The target is the bacterial ribonuclease VapC: MTWLLDGNVLLALQIDSHIHHDRVHRWFGQLKKDRFATCAITQGTLIRMHMRTAVDTSSVAAWTALEQIIQHPKHEWWGNDLSYLEVPHRHLQGSGQVTDAWLAELARRYGGKLATMDSGLSTLHQDVAKLIPL

The starting design is a 70-residue minibinder: SDEEEKLKYLKKILEIAKKAKNLRDFFDSIKKLAAKSDPKAEKFYLHSIHAIMEFLQKNYSEDEIDAMDN

This is the structural model for those sequences.
């Protein structure tokens, strides 16, 4: 099984002082044989949020955090040409759900899951999106 | 008590919020306060940054949050 990590999961994993760090770090340590993935959107979210919320907001620190994730032996790069036109969308009720729907569809196409801390996301995309437990 | 300490920390965050020019200045000021604090208060202040960001992400779009940095 390969888990696409949403950008906030990546952030929590990389920042020791993150309120959800212990939760995500524990879950990540339990993966055993499972692998994890990133895509361009989740990597971009990590960088942007790191530059906002980390103690060191420099781009060098943000890209260092990304590099550490990408170099992990269980990391997979999920690149593709998935158009938003291909994303199931009729059930979406707000602009804030658009990126989540794209990530969920990417995970479906790779035969994987989407790991999140957002209960709304996991509820809306129950087939593929799983809430990381507390 | 722990609740009295948390109230004290929250009051300092609110003081920073009143003076902050934008979201970046707000977070930078909290980080400066954390750096001057004992380990317990430091942890609270740094956790608060991420809790506030989590609240913003649930209630505002990415474009709206970007506008708060200005």
């Amino acid at each position: 099984m390969t888990w696409l990590l949403d950008g906030n999961v990546l952030l929590a994993l990389q920042i020791d002082s993150h309120i959800h760090h212990d939760r995500v770090h524990r879950w990540f340590g339990q993966l055993k044989k499972d692998r994890f993935a990133t895509c361009a959107i989740t990597q971009g979210t990590l960088i942007r949020m790191h530059m906002r919320t980390a103690v060191d907001t420099s781009s060098v620190a943000a890209w260092t955090a990304l590099e550490q994730i990408i170099q992990h032996p269980k990391h997979e790069w999920w690149g593709n040409d998935l158009s938003y036109l291909e994303v199931p969308h009729r059930h979406l009720q707000g602009s804030g759900q658009v990126t989540d729907a794209w990530l969920a569809e990417l995970a479906r196409r790779y035969g994987g899951k989407l790991a999140t801390m957002d209960s709304g996301l996991s509820t809306l995309h129950q087939d593929v999106a799983k809430l990381i437990p507390l | 008590s722990d609740e009295e300490e948390k109230l004290k920390y929250l009051k300092k965050i609110l003081e920073i919020a009143k003076k902050a020019k934008n979201l970046r200045d707000f977070f930078d000021s909290i980080k400066k306060l954390a750096a001057k604090s004992d380990p317990k208060a430091e942890k609270f202040y740094l956790h608060s940054i991420h809790a506030i960001m989590e609240f913003l992400q649930k209630n505002y779009s990415e474009d709206e949050i970007d506008a708060m940095d200005n």

The target site combines helical residues, including Arg48, Met49, Arg52 and Thr53, with loops around Ile15 to His20 and Ala54 to Thr57. Binder helix 3 lies across it, helix 2 reaches target Ala54 and Val55, and helix 4 sets acidic side chains against the two arginines.

All structures and binding outcomes here are computed predictions, with no experimental measurements behind them. Each variant mutates the best binder so far, called the incumbent, and is compared with it.

## Variant 1

If Leu46→Ala + Glu62→Phe is introduced, does predicted binding go down?

Result: Yes, it drops sharply. In the starting design, binder Leu46 rests against target Ser17 and Val55, while binder Glu62 forms salt bridges with target Arg48 and Arg52. The variant cannot be placed reliably on the target. Lost nonpolar bulk and lost charge pairing are both plausible causes.

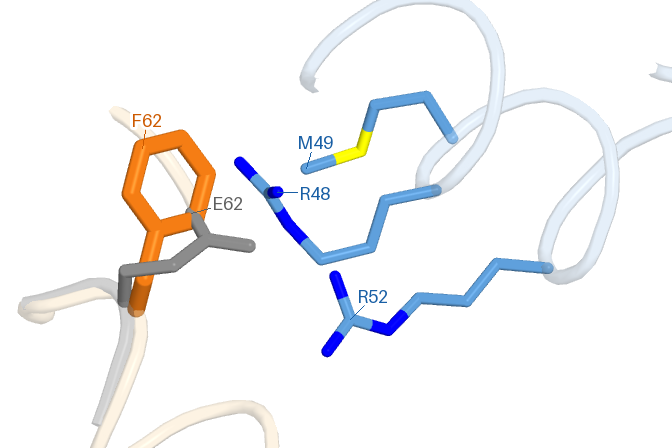
Glu62→Phe is overlaid on the earlier design's pose, with the old side chain gray, the new one orange, and target Arg48, Met49 and Arg52 blue. The close-ups each come from a single predicted structure, whose polar contacts are dashed; a bond that most other predictions lack is treated as absent in the text.

## Variant 2

Does Lys31→Arg + His47→Asn + His50→Phe improve modelled binding?

Result: Yes, it goes up, and this variant becomes the incumbent. Binder Arg31 keeps lysine's hydrogen bond to the target Ala54 backbone and adds one to the Arg52 backbone, as its branched, donor-rich tip allows. Binder Asn47 still touches target Ile19, and binder Phe50 adds target Leu11, Ser17 and Ile19 to histidine's contacts. No single mutation can take the credit.

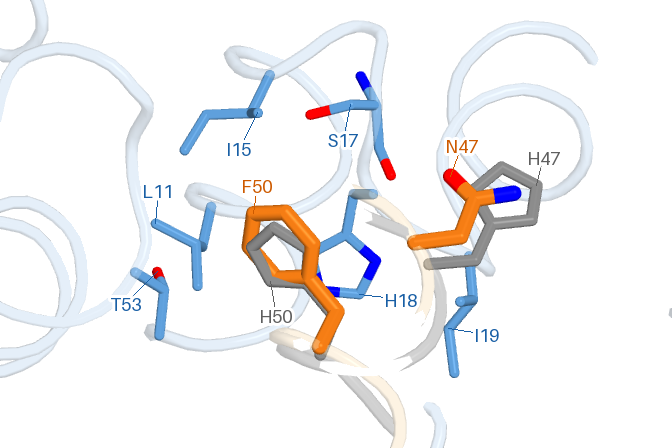
His50→Phe and His47→Asn are shown with target Leu11, Ile15, Ser17, His18, Ile19 and Thr53.

## Variant 3

Is the target expected to be bound less tightly after Phe50→Met?

Result: Yes, far less tightly. At this position in the middle of binder helix 3, methionine retains target Ile15, His18, Ile19 and Thr53 but loses Leu11 and Ser17. Binder Leu46 also leaves target Ser17. A flexible chain may fill this space less well than a flat ring.

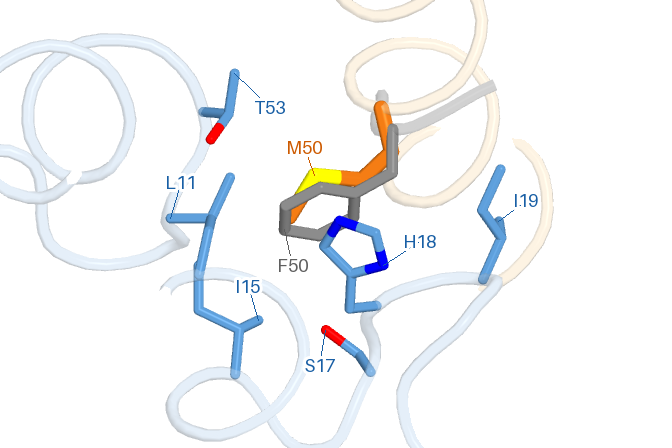
Phe50→Met is shown among target Leu11, Ile15, Ser17, His18, Ile19 and Thr53.

## Variant 4

In what direction, if any, does Phe50→His move predicted binding?

Result: Upward, giving a new incumbent that carries Arg31 and Asn47 with the original His50. Like methionine, histidine misses target Leu11 and Ser17, but it hydrogen-bonds to the target Thr53 backbone. Binder Asn47 also gains a hydrogen bond to the target Ser17 backbone, and binder Ala51 meets target Ile19. A ring with polar atoms seems to suit this spot better than one that simply touches more residues.

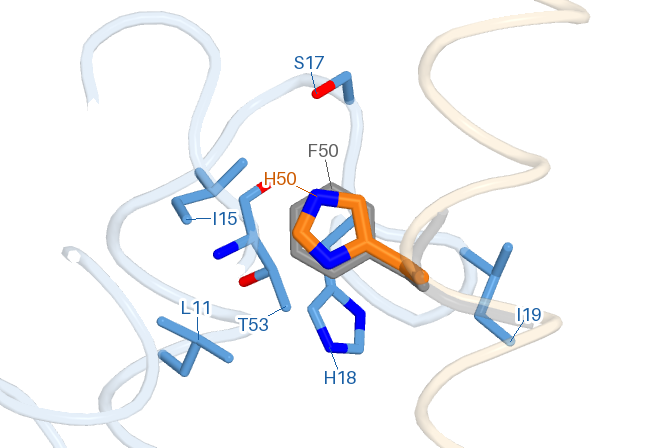
Phe50→His is shown with target Thr53, Leu11, Ile15 and Ser17 to Ile19.

## Variant 5

Does Lys43→Arg weaken or strengthen computed binding?

Result: Neither; it is about steady, and the mutation is not kept. Lys43, on binder helix 3, has no lasting target contact, whereas arginine hydrogen-bonds to the target Asp16 backbone. Binder Glu62 gains a salt bridge to target Arg52, but binder Asn47 loses its bond to target Ser17, so the changes may cancel.

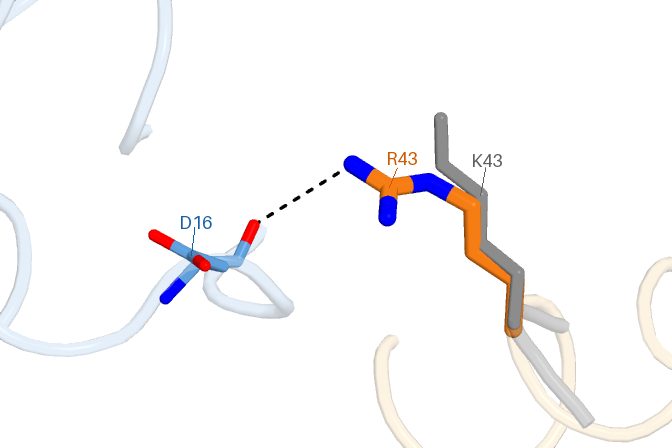
Lys43→Arg is shown beside target Asp16.

## Variant 6

With Asp66→Glu in place, does predicted binding fall?

Result: No, it holds roughly steady, and Asp66 stays. Either acid on binder helix 4 forms a salt bridge with target Arg52, which suggests that charge matters more here than length. Binder Glu62 also gains a bridge to that arginine, while binder Phe27 loses contact with it and binder His50 leaves target Ile19.

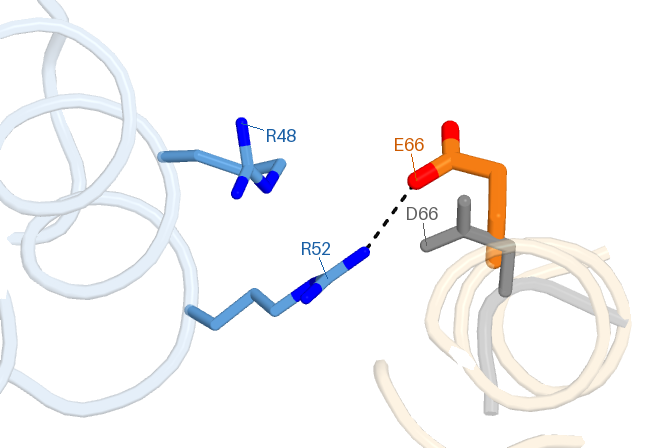
Asp66→Glu is shown with target Arg48 and Arg52.

## Variant 7

Is Ile49→Tyr + Gln57→His predicted to make the design bind better?

Result: No, it is predicted to bind far worse. On the incumbent's helix 3, Ile49 sits against target Thr53, and Gln57 only grazes target Asn8 and Met49. No dependable bound arrangement emerges for the variant. The larger tyrosine may crowd the interface, though its effect cannot be separated from histidine's.

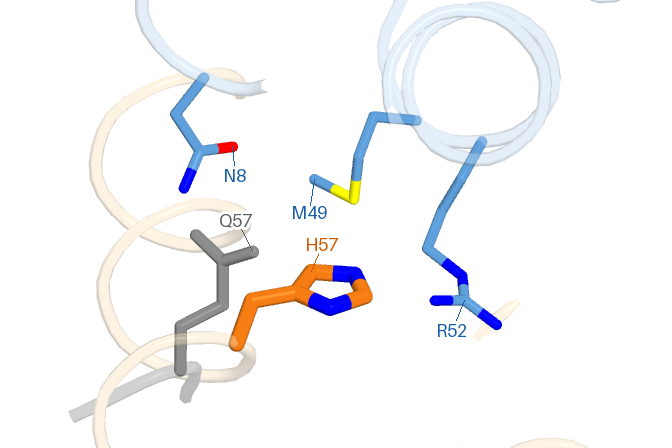
Gln57→His is superimposed on the earlier design's pose near target Asn8, Met49 and Arg52.

## Variant 8

Will the target be held less tightly in the model after Arg31→Gln + Leu46→Pro + Ile65→Leu?

Result: Yes, much less tightly. Beforehand, binder Arg31 bonds to the target backbone, binder Leu46 contacts target Ser17 and Val55, and binder Ile65 brushes target Arg52. The new contacts are too uncertain to describe. Proline lacks the backbone hydrogen that a helix uses for bonding and could distort helix 3, but the other mutations may contribute.

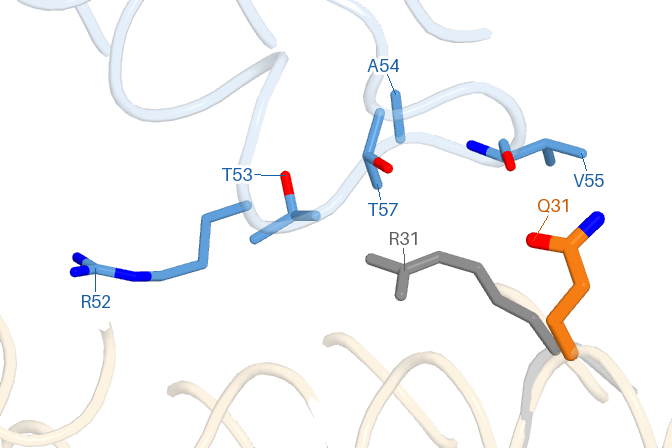
Arg31→Gln is laid over the earlier design's pose beside target Arg52 to Val55 and Thr57.

## Variant 9

Which way, if at all, does Phe27→Gln shift expected binding?

Result: Downward, by a large margin. Phe27, on binder helix 2, lies against target Arg52, while glutamine makes only glancing contact with target Arg52 and Thr53. Binder Met53 also loses its hold on that arginine, and binder Asn47 its bond to target Ser17. An aromatic face can pair favorably with arginine, which may be what glutamine lacks.

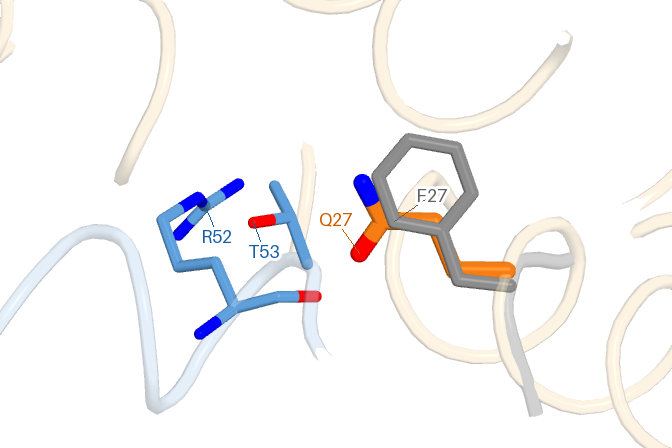
Phe27→Gln is shown with target Arg52 and Thr53.

## Variant 10

Does Lys18→Glu strengthen or weaken predicted binding?

Result: Neither; it stays about level, and the incumbent remains. This position on binder helix 1 makes no persistent target contact with either side chain, which probably explains why a charge reversal is tolerated.

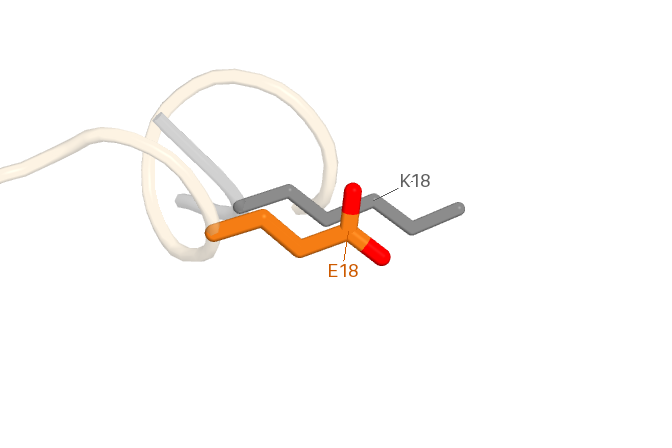
Lys18→Glu is shown with no target residue near enough to draw.

## Variant 11

If the binder takes Arg31→Asn + Ala51→Ser, does modelled binding go down?

Result: Yes, it drops steeply. Binder Asn31 loses arginine's backbone hydrogen bonds and only skims target Ala54 and Val55, presumably because it is too short. Binder Ser51 scarcely meets target Ile19, where alanine was packed, and binder His50 loses that contact too. Either mutation, or both, could be responsible.

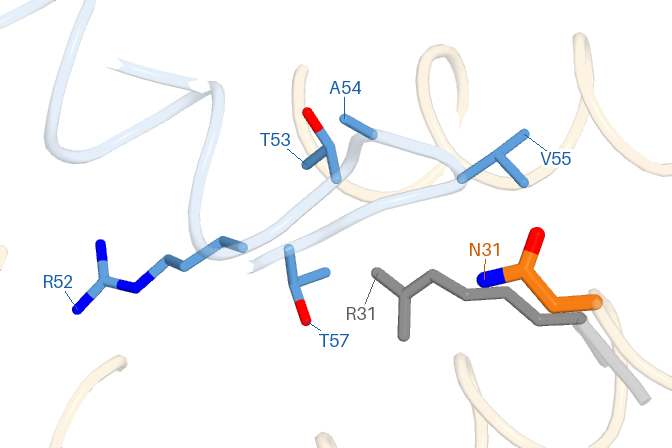
Arg31→Asn is shown with target Arg52 to Val55 and Thr57.

## Variant 12

Does Phe27→Ser + Glu54→Ser give better computed binding?

Result: No, it is far worse. The mutations remove the binder's ring from target Arg52 and the helix 3 carboxylate that hydrogen-bonds to target His20. The variant's placement is uncertain. Variant 9 suggests that losing the ring could be enough, so the separate value of binder Glu54 is unresolved.

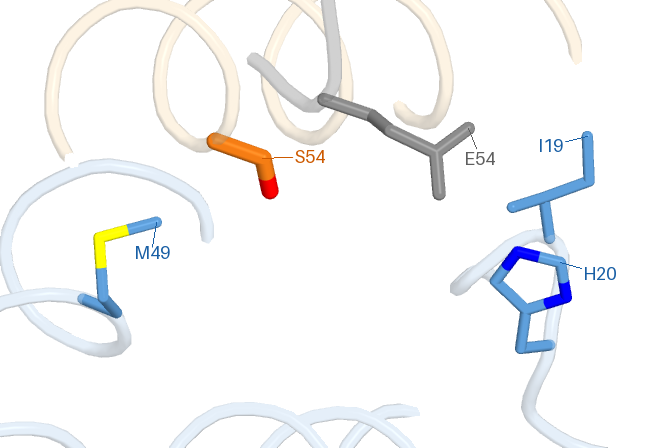
Glu54→Ser is shown with target Ile19, His20 and Met49.

## Variant 13

Is a looser hold on the target predicted after Met53→Arg + Ile65→Val + Asp66→Lys?

Result: Yes, a far looser one. In the incumbent, Met53 nestles against target Met49, Arg52 and Thr53, while binder Ile65 lightly touches that arginine and binder Asp66 forms a salt bridge with it. The variant yields no trustworthy complex. Repulsion between the new positive charges and target Arg52 is a reasonable inference.

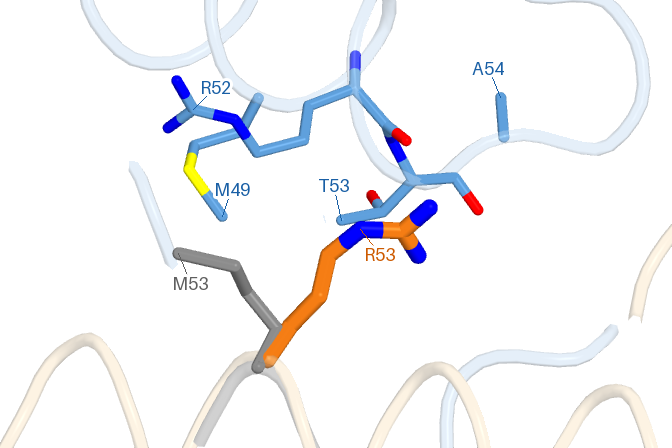
Met53→Arg is overlaid on the earlier design's pose with target Met49, Arg52, Thr53 and Ala54.

## Variant 14

In what direction, if any, does Met53→Lys + Glu62→Trp move modelled binding?

Result: Downward, and strongly. Lysine puts a charge where binder Met53 provides nonpolar packing, and tryptophan cannot reproduce the salt bridge from binder Glu62 to target Arg48. Both seem poorly matched to this positive patch, although there is no reliable bound structure to check.

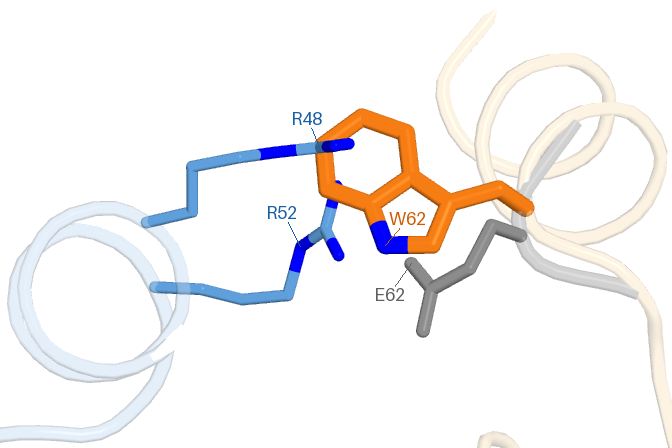
Glu62→Trp is superimposed on the earlier design's pose beside target Arg48 and Arg52.

## Variant 15

Does Lys43→Arg + Asn47→Lys weaken or strengthen predicted binding?

Result: It strengthens it, and both mutations enter the incumbent. Binder Arg43, like the lysine before it, has no lasting target contact here. Binder Lys47 leans on target Ser17, giving up asparagine's backbone hydrogen bond and its contact with target Ile19. Since Lys43→Arg alone changes little, the gain probably involves Lys47, by itself or with Arg43. The contacts do not explain it.

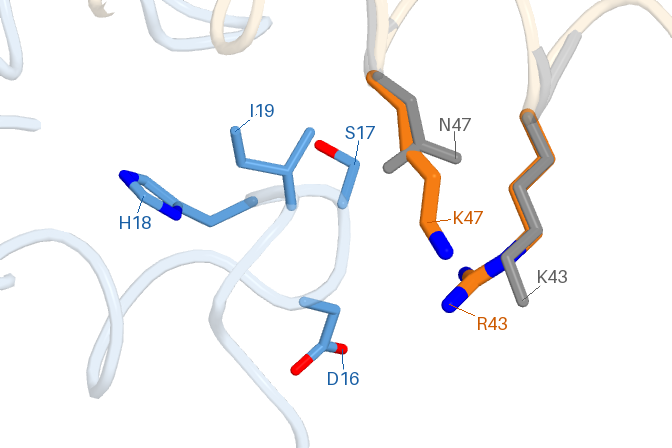
Asn47→Lys and Lys43→Arg are shown along target Asp16 to Ile19.

## Variant 16

Once Lys47→Ala + Met53→Val is introduced, does expected binding go down?

Result: Yes, it falls a long way. Binder Ala47 hardly reaches target Ser17 or Ile19, and binder Val53 keeps target Met49 and Thr53 but loses Arg52. New hydrogen bonds from binder Arg43, His50 and Gln57 do not compensate. Side-chain reach may matter at either mutated position, and valine also tends to suit helices less well than methionine.

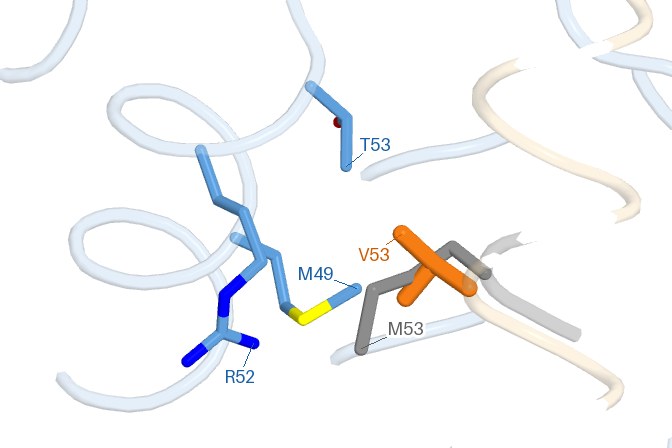
Met53→Val is shown with target Met49, Arg52 and Thr53.

## Variant 17

Does Phe27→Ile make the design bind better in the model?

Result: No, modelled binding is much worse. Isoleucine only brushes target Arg52, where the ring was packed, and binder Lys47 loses target Ser17. With glutamine also faring poorly at binder position 27, the likely requirement is a broad aromatic surface, which nonpolar character alone does not replace.

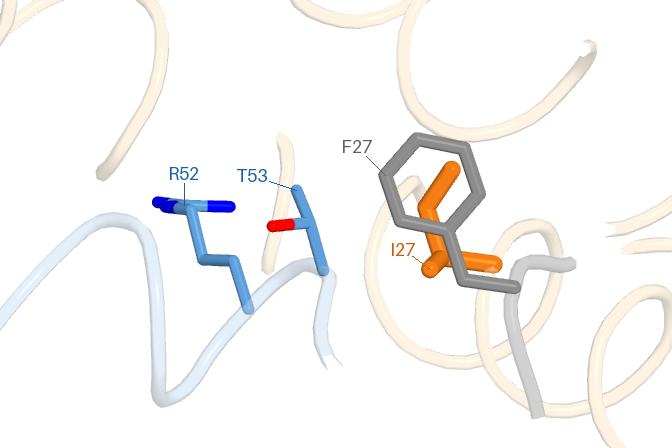
Phe27→Ile is shown beside target Arg52 and Thr53.

## The best design

Variant 15 ranks highest, with far better predicted binding than the starting design, from which it differs by Lys31→Arg + Lys43→Arg + His47→Lys.

Its sequence is: SDEEEKLKYLKKILEIAKKAKNLRDFFDSIRKLAAKSDPKAERFYLKSIHAIMEFLQKNYSEDEIDAMDN

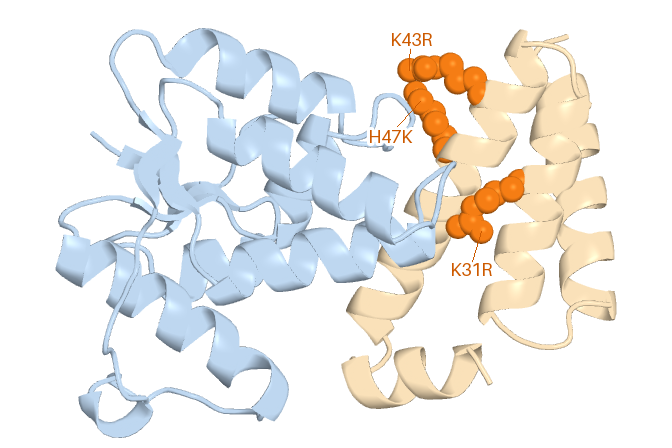
The whole final complex shows the target in pale blue and the binder in pale orange, with side chains that differ from the start as orange spheres.

## What this target wants

The predictions favor a binder that surrounds target Arg52. The binder offers it an aromatic ring at position 27, a long nonpolar methionine at 53, and acids at 66 and 69, with aspartate or glutamate serving at 66. Binder Arg31 bonds to the backbone of target Arg52 and Ala54, while binder Glu62 pairs with target Arg48.

Along binder helix 3, the predictions favor histidine at 50, which both packs and hydrogen-bonds, over phenylalanine and especially methionine. Nonpolar Leu46, Ile49 and Ala51 meet target Val55, Thr53 and Ile19 respectively, and binder Glu54 bonds to target His20. Binder Lys47 is favored in the company of Arg43. Single mutations support the preferences at 27 and 50, whereas most others rest on contacts and combined mutations.

The predictions argue against removing the ring at binder position 27. Less specifically, they disfavor combinations that shorten Arg31, shrink or charge Met53, strip acids from helix 4, enlarge Ile49, or put alanine or proline at 46.